# Shaping a minibinder for an SRPBCC family protein

The target is an SRPBCC family protein from Micromonosporaceae. Its site brings together a helix near the start of the chain, neighbouring loops and strands, and the chain's far end.

Target sequence: MPAYAERGISAPPEVVFNTATDPDRVSAWLPEPLRADGDHRPDVDGDGMHARWRSASAPDWSAEIRVDPADAGGARVRLELTGDEAADGLADETLENLARTVADNLTAG

Starting binder, 83 residues: SMLEEIADYLERRFAEDEDIRFLIRRFREYEFEEEMYAAQFVFLLLSQAKRNNPEAAEELNRLLRIVREIMERVEAEEAAAAQ

The predicted pose of the binder on its target:
Amino acid sequence: MPAYAERGISAPPEVVFNTATDPDRVSAWLPEPLRADGDHRPDVDGDGMHARWRSASAPDWSAEIRVDPADAGGARVRLELTGDEAADGLADETLENLARTVADNLTAG
Amino acid sequence: SMLEEIADYLERRFAEDEDIRFLIRRFREYEFEEEMYAAQFVFLLLSQAKRNNPEAAEELNRLLRIVREIMERVEAEEAAAAQ
């Protein structure tokens, strides 16, 4: 059963999406089963900030994100995470890790 | 502004880079609610330019440092206004 999470991130939607889809950054936030193949590039839909990860070595796992402008400014990120039964709390944790990854990306020099 | 000057420079410097042209267009159309968001967008522009053009990394790292200094200034101004 998929788990769902959402949160705001204080950065433009394009910044959040570029960070999330950057294969050099996925080890900081994407759950480990989805990183096992070594190619961390997601499938990206052409009409927006929607990306999906799957892994051949962990086919029961998938992640989808969608990034939108938030009404209060910044971005809203929605995550749908499919995996084993441990995934329930993991979706919220994953988005917390993404938010930290965005902040780290913006402070790297 | 310095952020706009950096964007103008990137547009000229990487004129044939479609990713950069797209992001520049978005930067100019976007009405940023806060200066910090504009600075973060220019940080994205520079990061994308460096990813696409690693031979220009030294030049782009100098511009990234300028943008980080802008971010630090804006953060300090916001902290002072909250007191």

On the binder's third helix, Y37, Q40 and F41 surround target P12, F43 rests against target L106, and L44 and R51 reach target N18. From the flanking helices, R26 forms a salt bridge with target E14, and R68 hydrogen-bonds to the backbone of target T107.

All structures and binding outcomes here are computed predictions, not measurements. Each step makes swaps in the working design, the best binder so far.

## Step 1

What happens with Q to A at position 40 and Q to S at position 48?

Result: The predicted effect is negative, and the start stays. Binder Q40 fits against target A11, P12 and L106, while Q48 only grazes target N18. Alanine may leave a gap, but the variant cannot be placed reliably enough to tell.

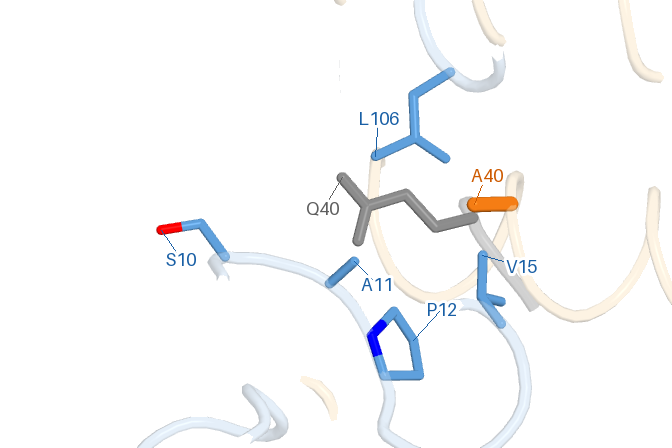
Q to A at position 40 near target A11, P12 and L106, with the old side chain gray, the new orange and the target blue. The close-ups each come from a single predicted structure, whose polar contacts are dashed; only those that persist from model to model count as bonds in the text.

## Step 2

How about F to Y at position 43 and R to S at position 68?

Result: The pair has a negative predicted effect, and its placement is uncertain. Tyrosine brings a polar hydroxyl toward greasy target L106, and serine is probably too short to reach target T107. Either could be responsible.

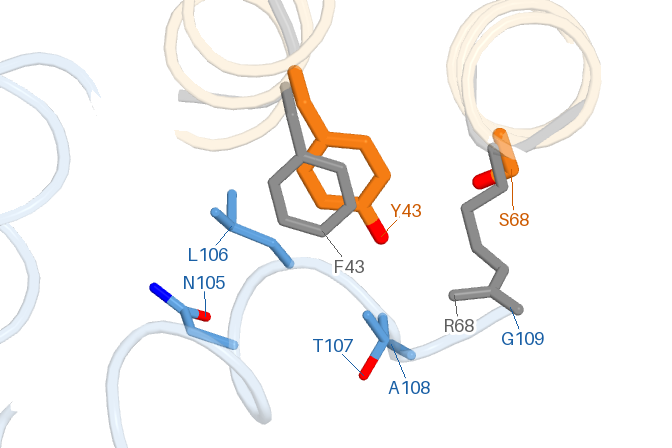
F to Y at position 43 and R to S at position 68, beside target L106 and T107.

## Step 3

What follows from R to M at position 26 and Q to R at position 40?

Result: The predicted effect is negative, with no dependable bound arrangement. Neutral methionine cannot keep the salt bridge to target E14, and arginine may fit poorly between target P12 and L106.

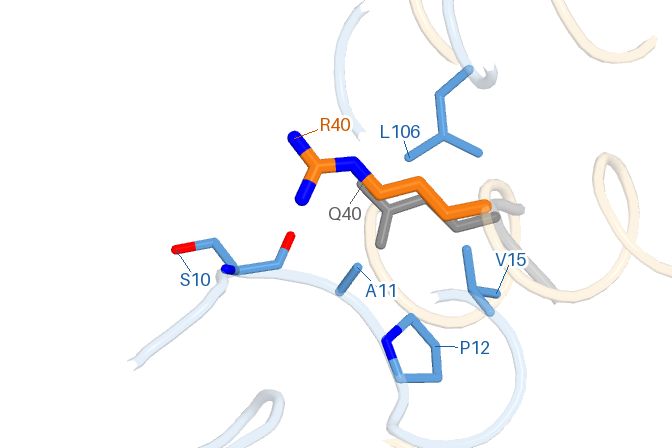
Q to R at position 40, laid onto the earlier design's pose near target P12 and L106.

## Step 4

What do Y to R at position 30 and S to K at position 47 do?

Result: The predicted effect is strongly positive, and both swaps enter the working design. In a binder loop, Y30 only brushes target P13, whereas R30 lies against it and joins R26 in pairing with negatively charged target E14. On the third helix, S47 has no lasting partner, but the longer K47 hydrogen-bonds to target N105 and the backbones of N105 and A108, despite the like charge of target R25 nearby. Both sets of new contacts plausibly contribute.

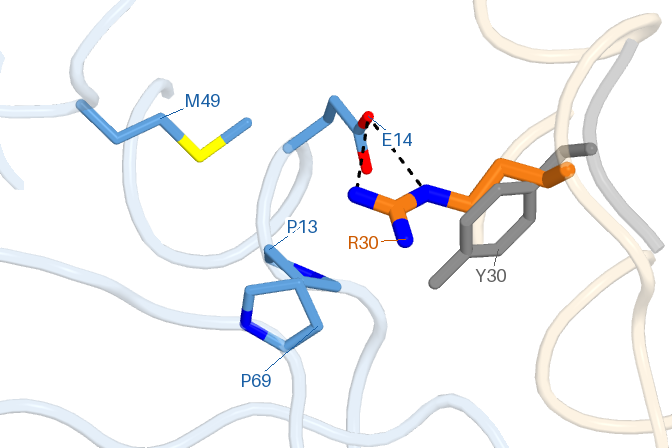
Y to R at position 30, beside target P13 and E14.

## Step 5

Where do Y to I at position 37 and F to Y at position 43 lead?

Result: A strongly negative effect is predicted, and the binder's placement is unresolved. Its Y37 ring spans target S10 to P12 and A72 to G74, a surface isoleucine probably cannot cover. The added hydroxyl near target L106 may also cost something.

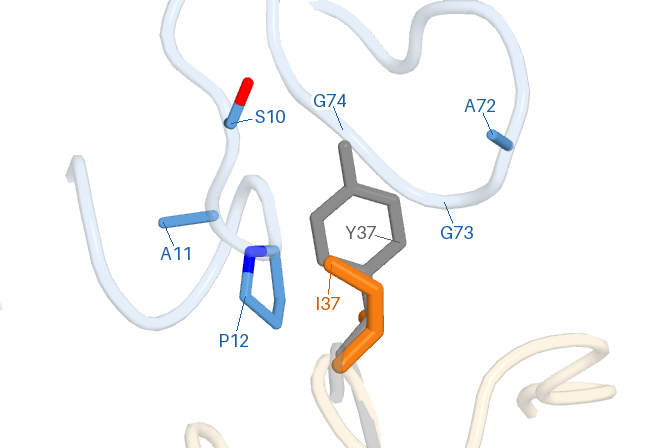
Y to I at position 37, near target S10, P12 and G73.

## Step 6

What comes of R to H at position 30 and Q to W at position 40?

Result: The predicted effect is negative. Binder H30 hydrogen-bonds to target E14 but loses the salt bridge. In the working design, Q40 hydrogen-bonds to the backbone of target S10; bulky W40 gives up that bond and the contact with target P12. Either swap could explain the decline.

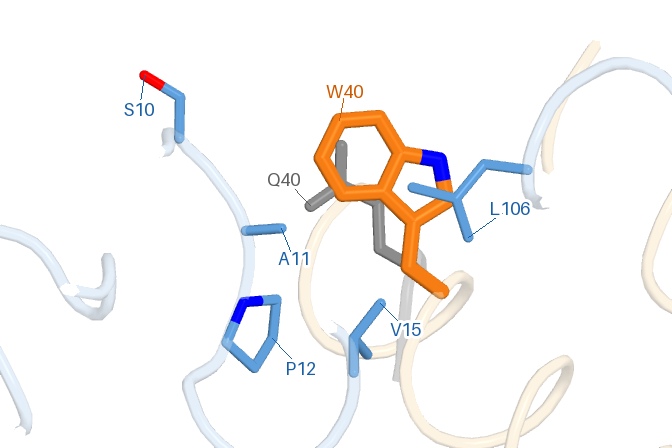
Q to W at position 40, near target S10, A11 and L106.

## Step 7

And R to N at position 26 with R to W at position 51?

Result: Here the predicted effect is strongly negative, and no trustworthy complex emerges. In the working design, R26 pairs with target E14, and R51 with target D22 and D24. Removing both positive charges likely weakens the match to this acidic surface.

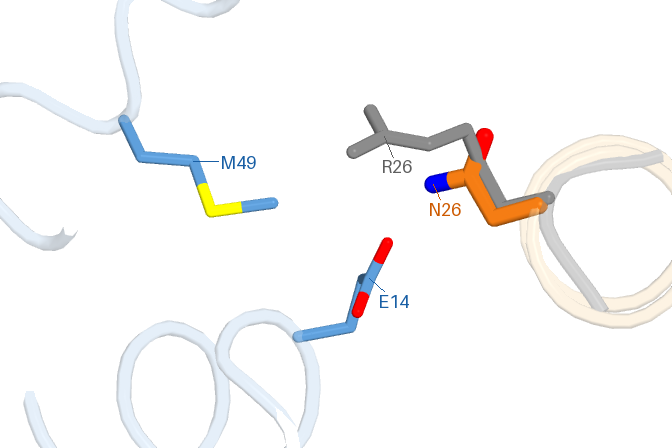
R to N at position 26, near target E14 and M49.

## Step 8

How does the binder fare with E to V at position 34 and Q to R at position 40?

Result: The predicted effect is strongly negative. Binder loop residue V34 settles against target A72. R40 keeps the bond to target S10 but leaves P12, and binder Y37 loses target A11. Disturbed packing may matter, though these modest shifts hardly explain so large a drop.

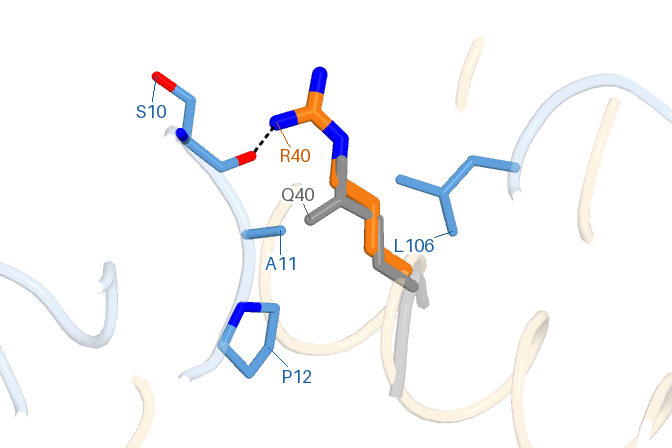
Q to R at position 40, near target S10, P12 and L106.

## Step 9

What about L to I at position 23 and Q to F at position 40?

Result: Together they have a strongly negative predicted effect, leaving the docking in doubt. Phenylalanine's side chain cannot hydrogen-bond to target S10. Binder L23, on the second helix, has no regular target contact, so any effect there is probably indirect.

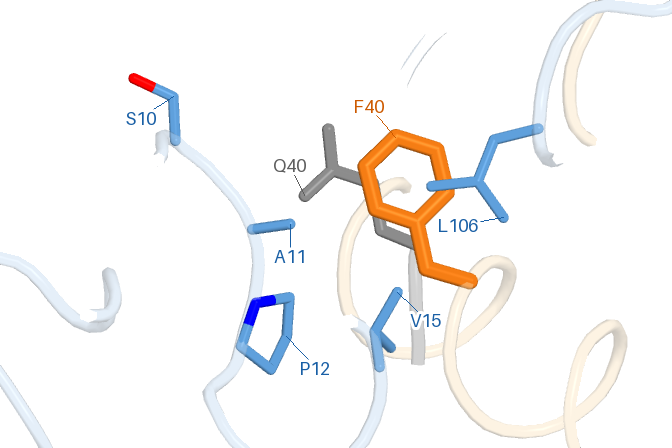
Q to F at position 40, near target S10, P12 and L106.

## Step 10

What happens with E to D at position 34 and F to A at position 43?

Result: The predicted effect is negative. Either acid at binder position 34 only skims target A72. Tiny A43 no longer reaches target L106, and binder R68 loses its packing against target T107, suggesting a looser hold on this helix.

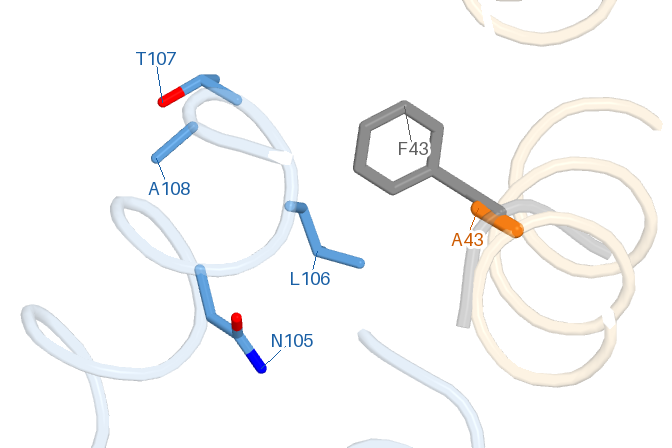
F to A at position 43, beside target L106 and T107.

## Step 11

What do Q to V at position 40 and F to H at position 41 bring?

Result: The effect is predicted to be strongly negative, with no clear bound position. Valine lacks the amide that reaches target S10, and the smaller, more polar histidine may cover target P12 less well than phenylalanine.

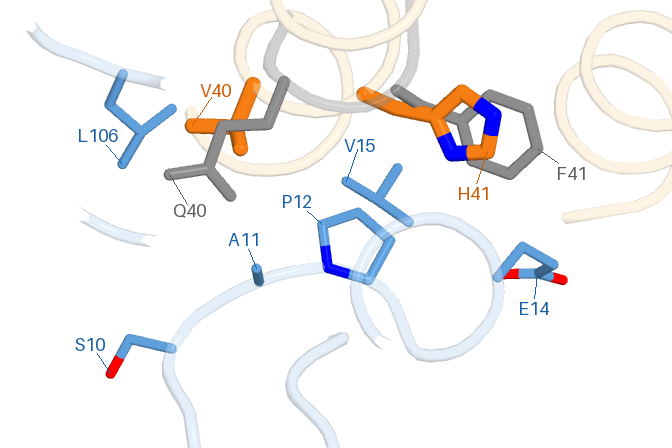
Q to V at position 40 and F to H at position 41, near target S10, P12 and E14.

## Step 12

How about R to Y at position 30 and M to I at position 71?

Result: The predicted effect is strongly negative. Binder Y30 touches target P13 and hydrogen-bonds to E14, but forms no salt bridge. On the fourth helix, position 71 loses only a glancing contact with target L106. The missing charge seems the likelier cause, though it is not tested alone.

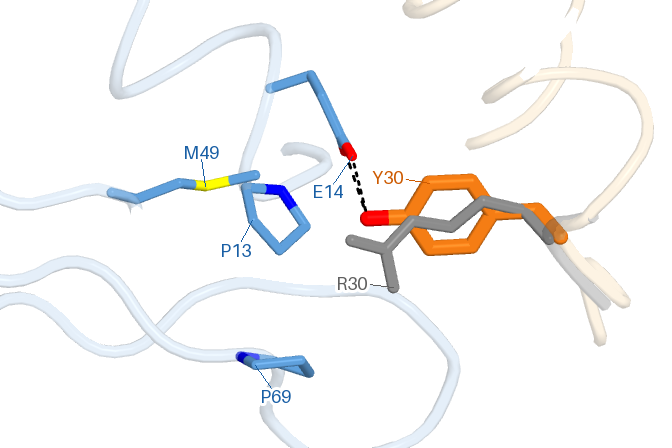
R to Y at position 30, beside target P13 and E14.

## Step 13

What follows from F to V at position 43 and Q to V at position 48?

Result: The predicted effect is positive, and both valines join the working design. V43 keeps the hydrophobic contact with target L106, while V48 remains at the fringe of target N18. Binder L44 gains target E14, yet R51 loses its salt bridges. The contacts do not clearly explain the gain.

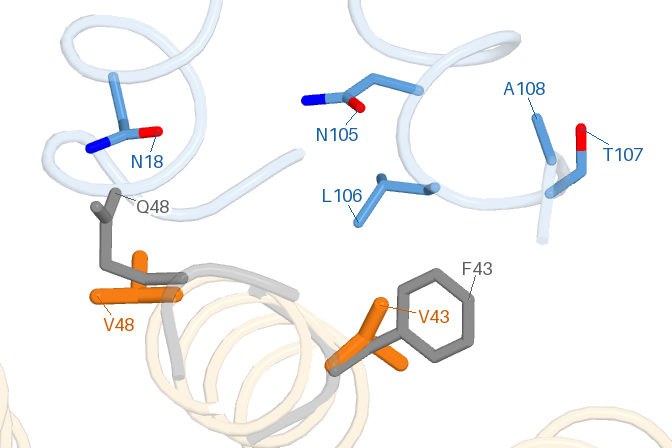
F to V at position 43 and Q to V at position 48, near target L106 and N18.

## Step 14

Where do E to K at position 33 and V to F at position 43 lead?

Result: With a positive predicted effect, both are carried forward. Binder loop residue E33 has no stable partner, whereas K33 hydrogen-bonds to the backbone of target D71, and its charge may suit that acidic neighbour. F43, like valine, lies against target L106. The shares of the two swaps remain unseparated.

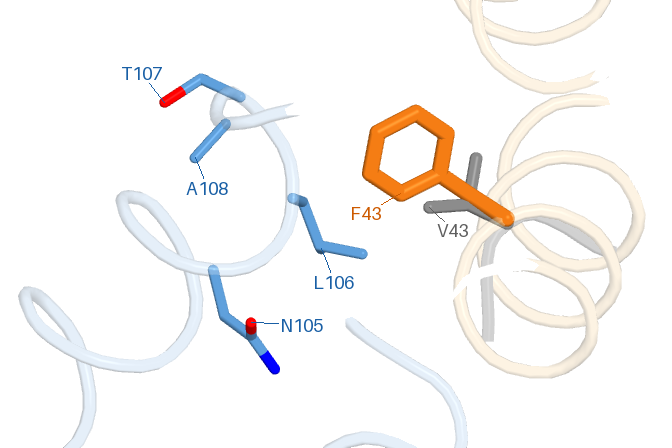
V to F at position 43, beside target L106.

## Step 15

What comes of Y to R at position 37 and F to M at position 41?

Result: The predicted effect is about neutral, so the working design stays. Binder R37 covers much of tyrosine's patch and hydrogen-bonds to the backbones of target S10 and A72. M41 retains target P12 and E14. Long, flexible side chains apparently can stand in for these rings.

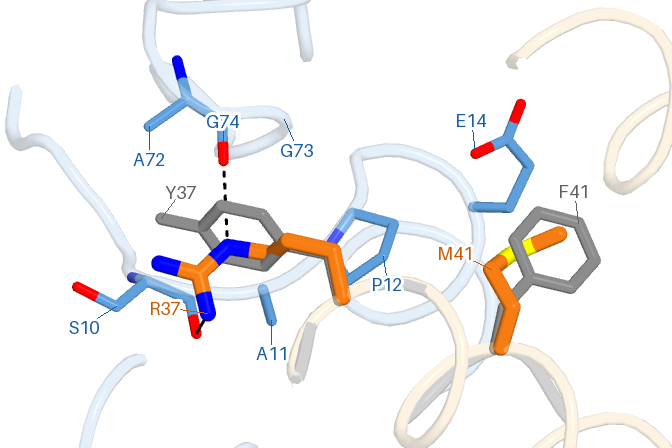
Y to R at position 37 and F to M at position 41, near target S10, P12, E14 and A72.

## Step 16

What do R to K at position 26 and Y to I at position 37 do?

Result: The predicted effect is strongly negative. Binder K26 touches target E14 but, despite keeping the charge, loses the salt bridge. The short, branched I37 retains target P12 and G73 while losing S10, A11 and G74. Both losses may count.

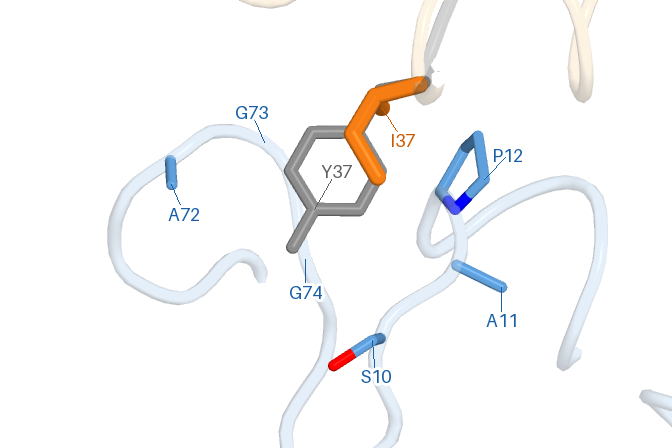
Y to I at position 37, near target S10, P12, G73 and G74.

## What the predictions favor

The best design comes from step 14 and ranks far above the start in predicted binding. It carries R30, K33, K47 and V48, with F43 restored.

Final sequence: SMLEEIADYLERRFAEDEDIRFLIRRFREREFKEEMYAAQFVFLLLKVAKRNNPEAAEELNRLLRIVREIMERVEAEEAAAAQ

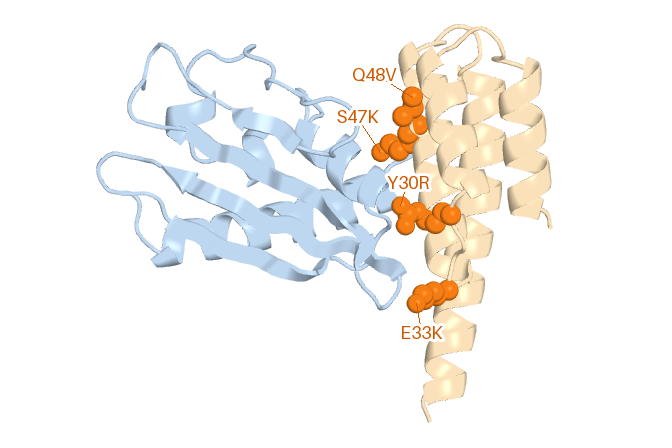
The final complex, target pale blue and binder pale orange, with side chains that differ from the start as orange spheres.

The predictions favor close packing around target P12 and L106. Binder position 40 suits glutamine, which both packs and hydrogen-bonds; every variant replacing it fares worse. Positions 37 and 41 suit broad or long side chains, either tyrosine with phenylalanine or arginine with methionine. Position 43 suits hydrophobic phenylalanine or valine.

Around this core, they favor arginines at binder positions 26 and 30 for target E14, and long hydrogen-bond donors, K33, K47 and R68, for the target's backbone.

They argue against losing the salt bridges to target E14, against isoleucine at binder position 37, and against alanine or tyrosine at 43. Because the swaps come in pairs, each single-position preference remains an inference.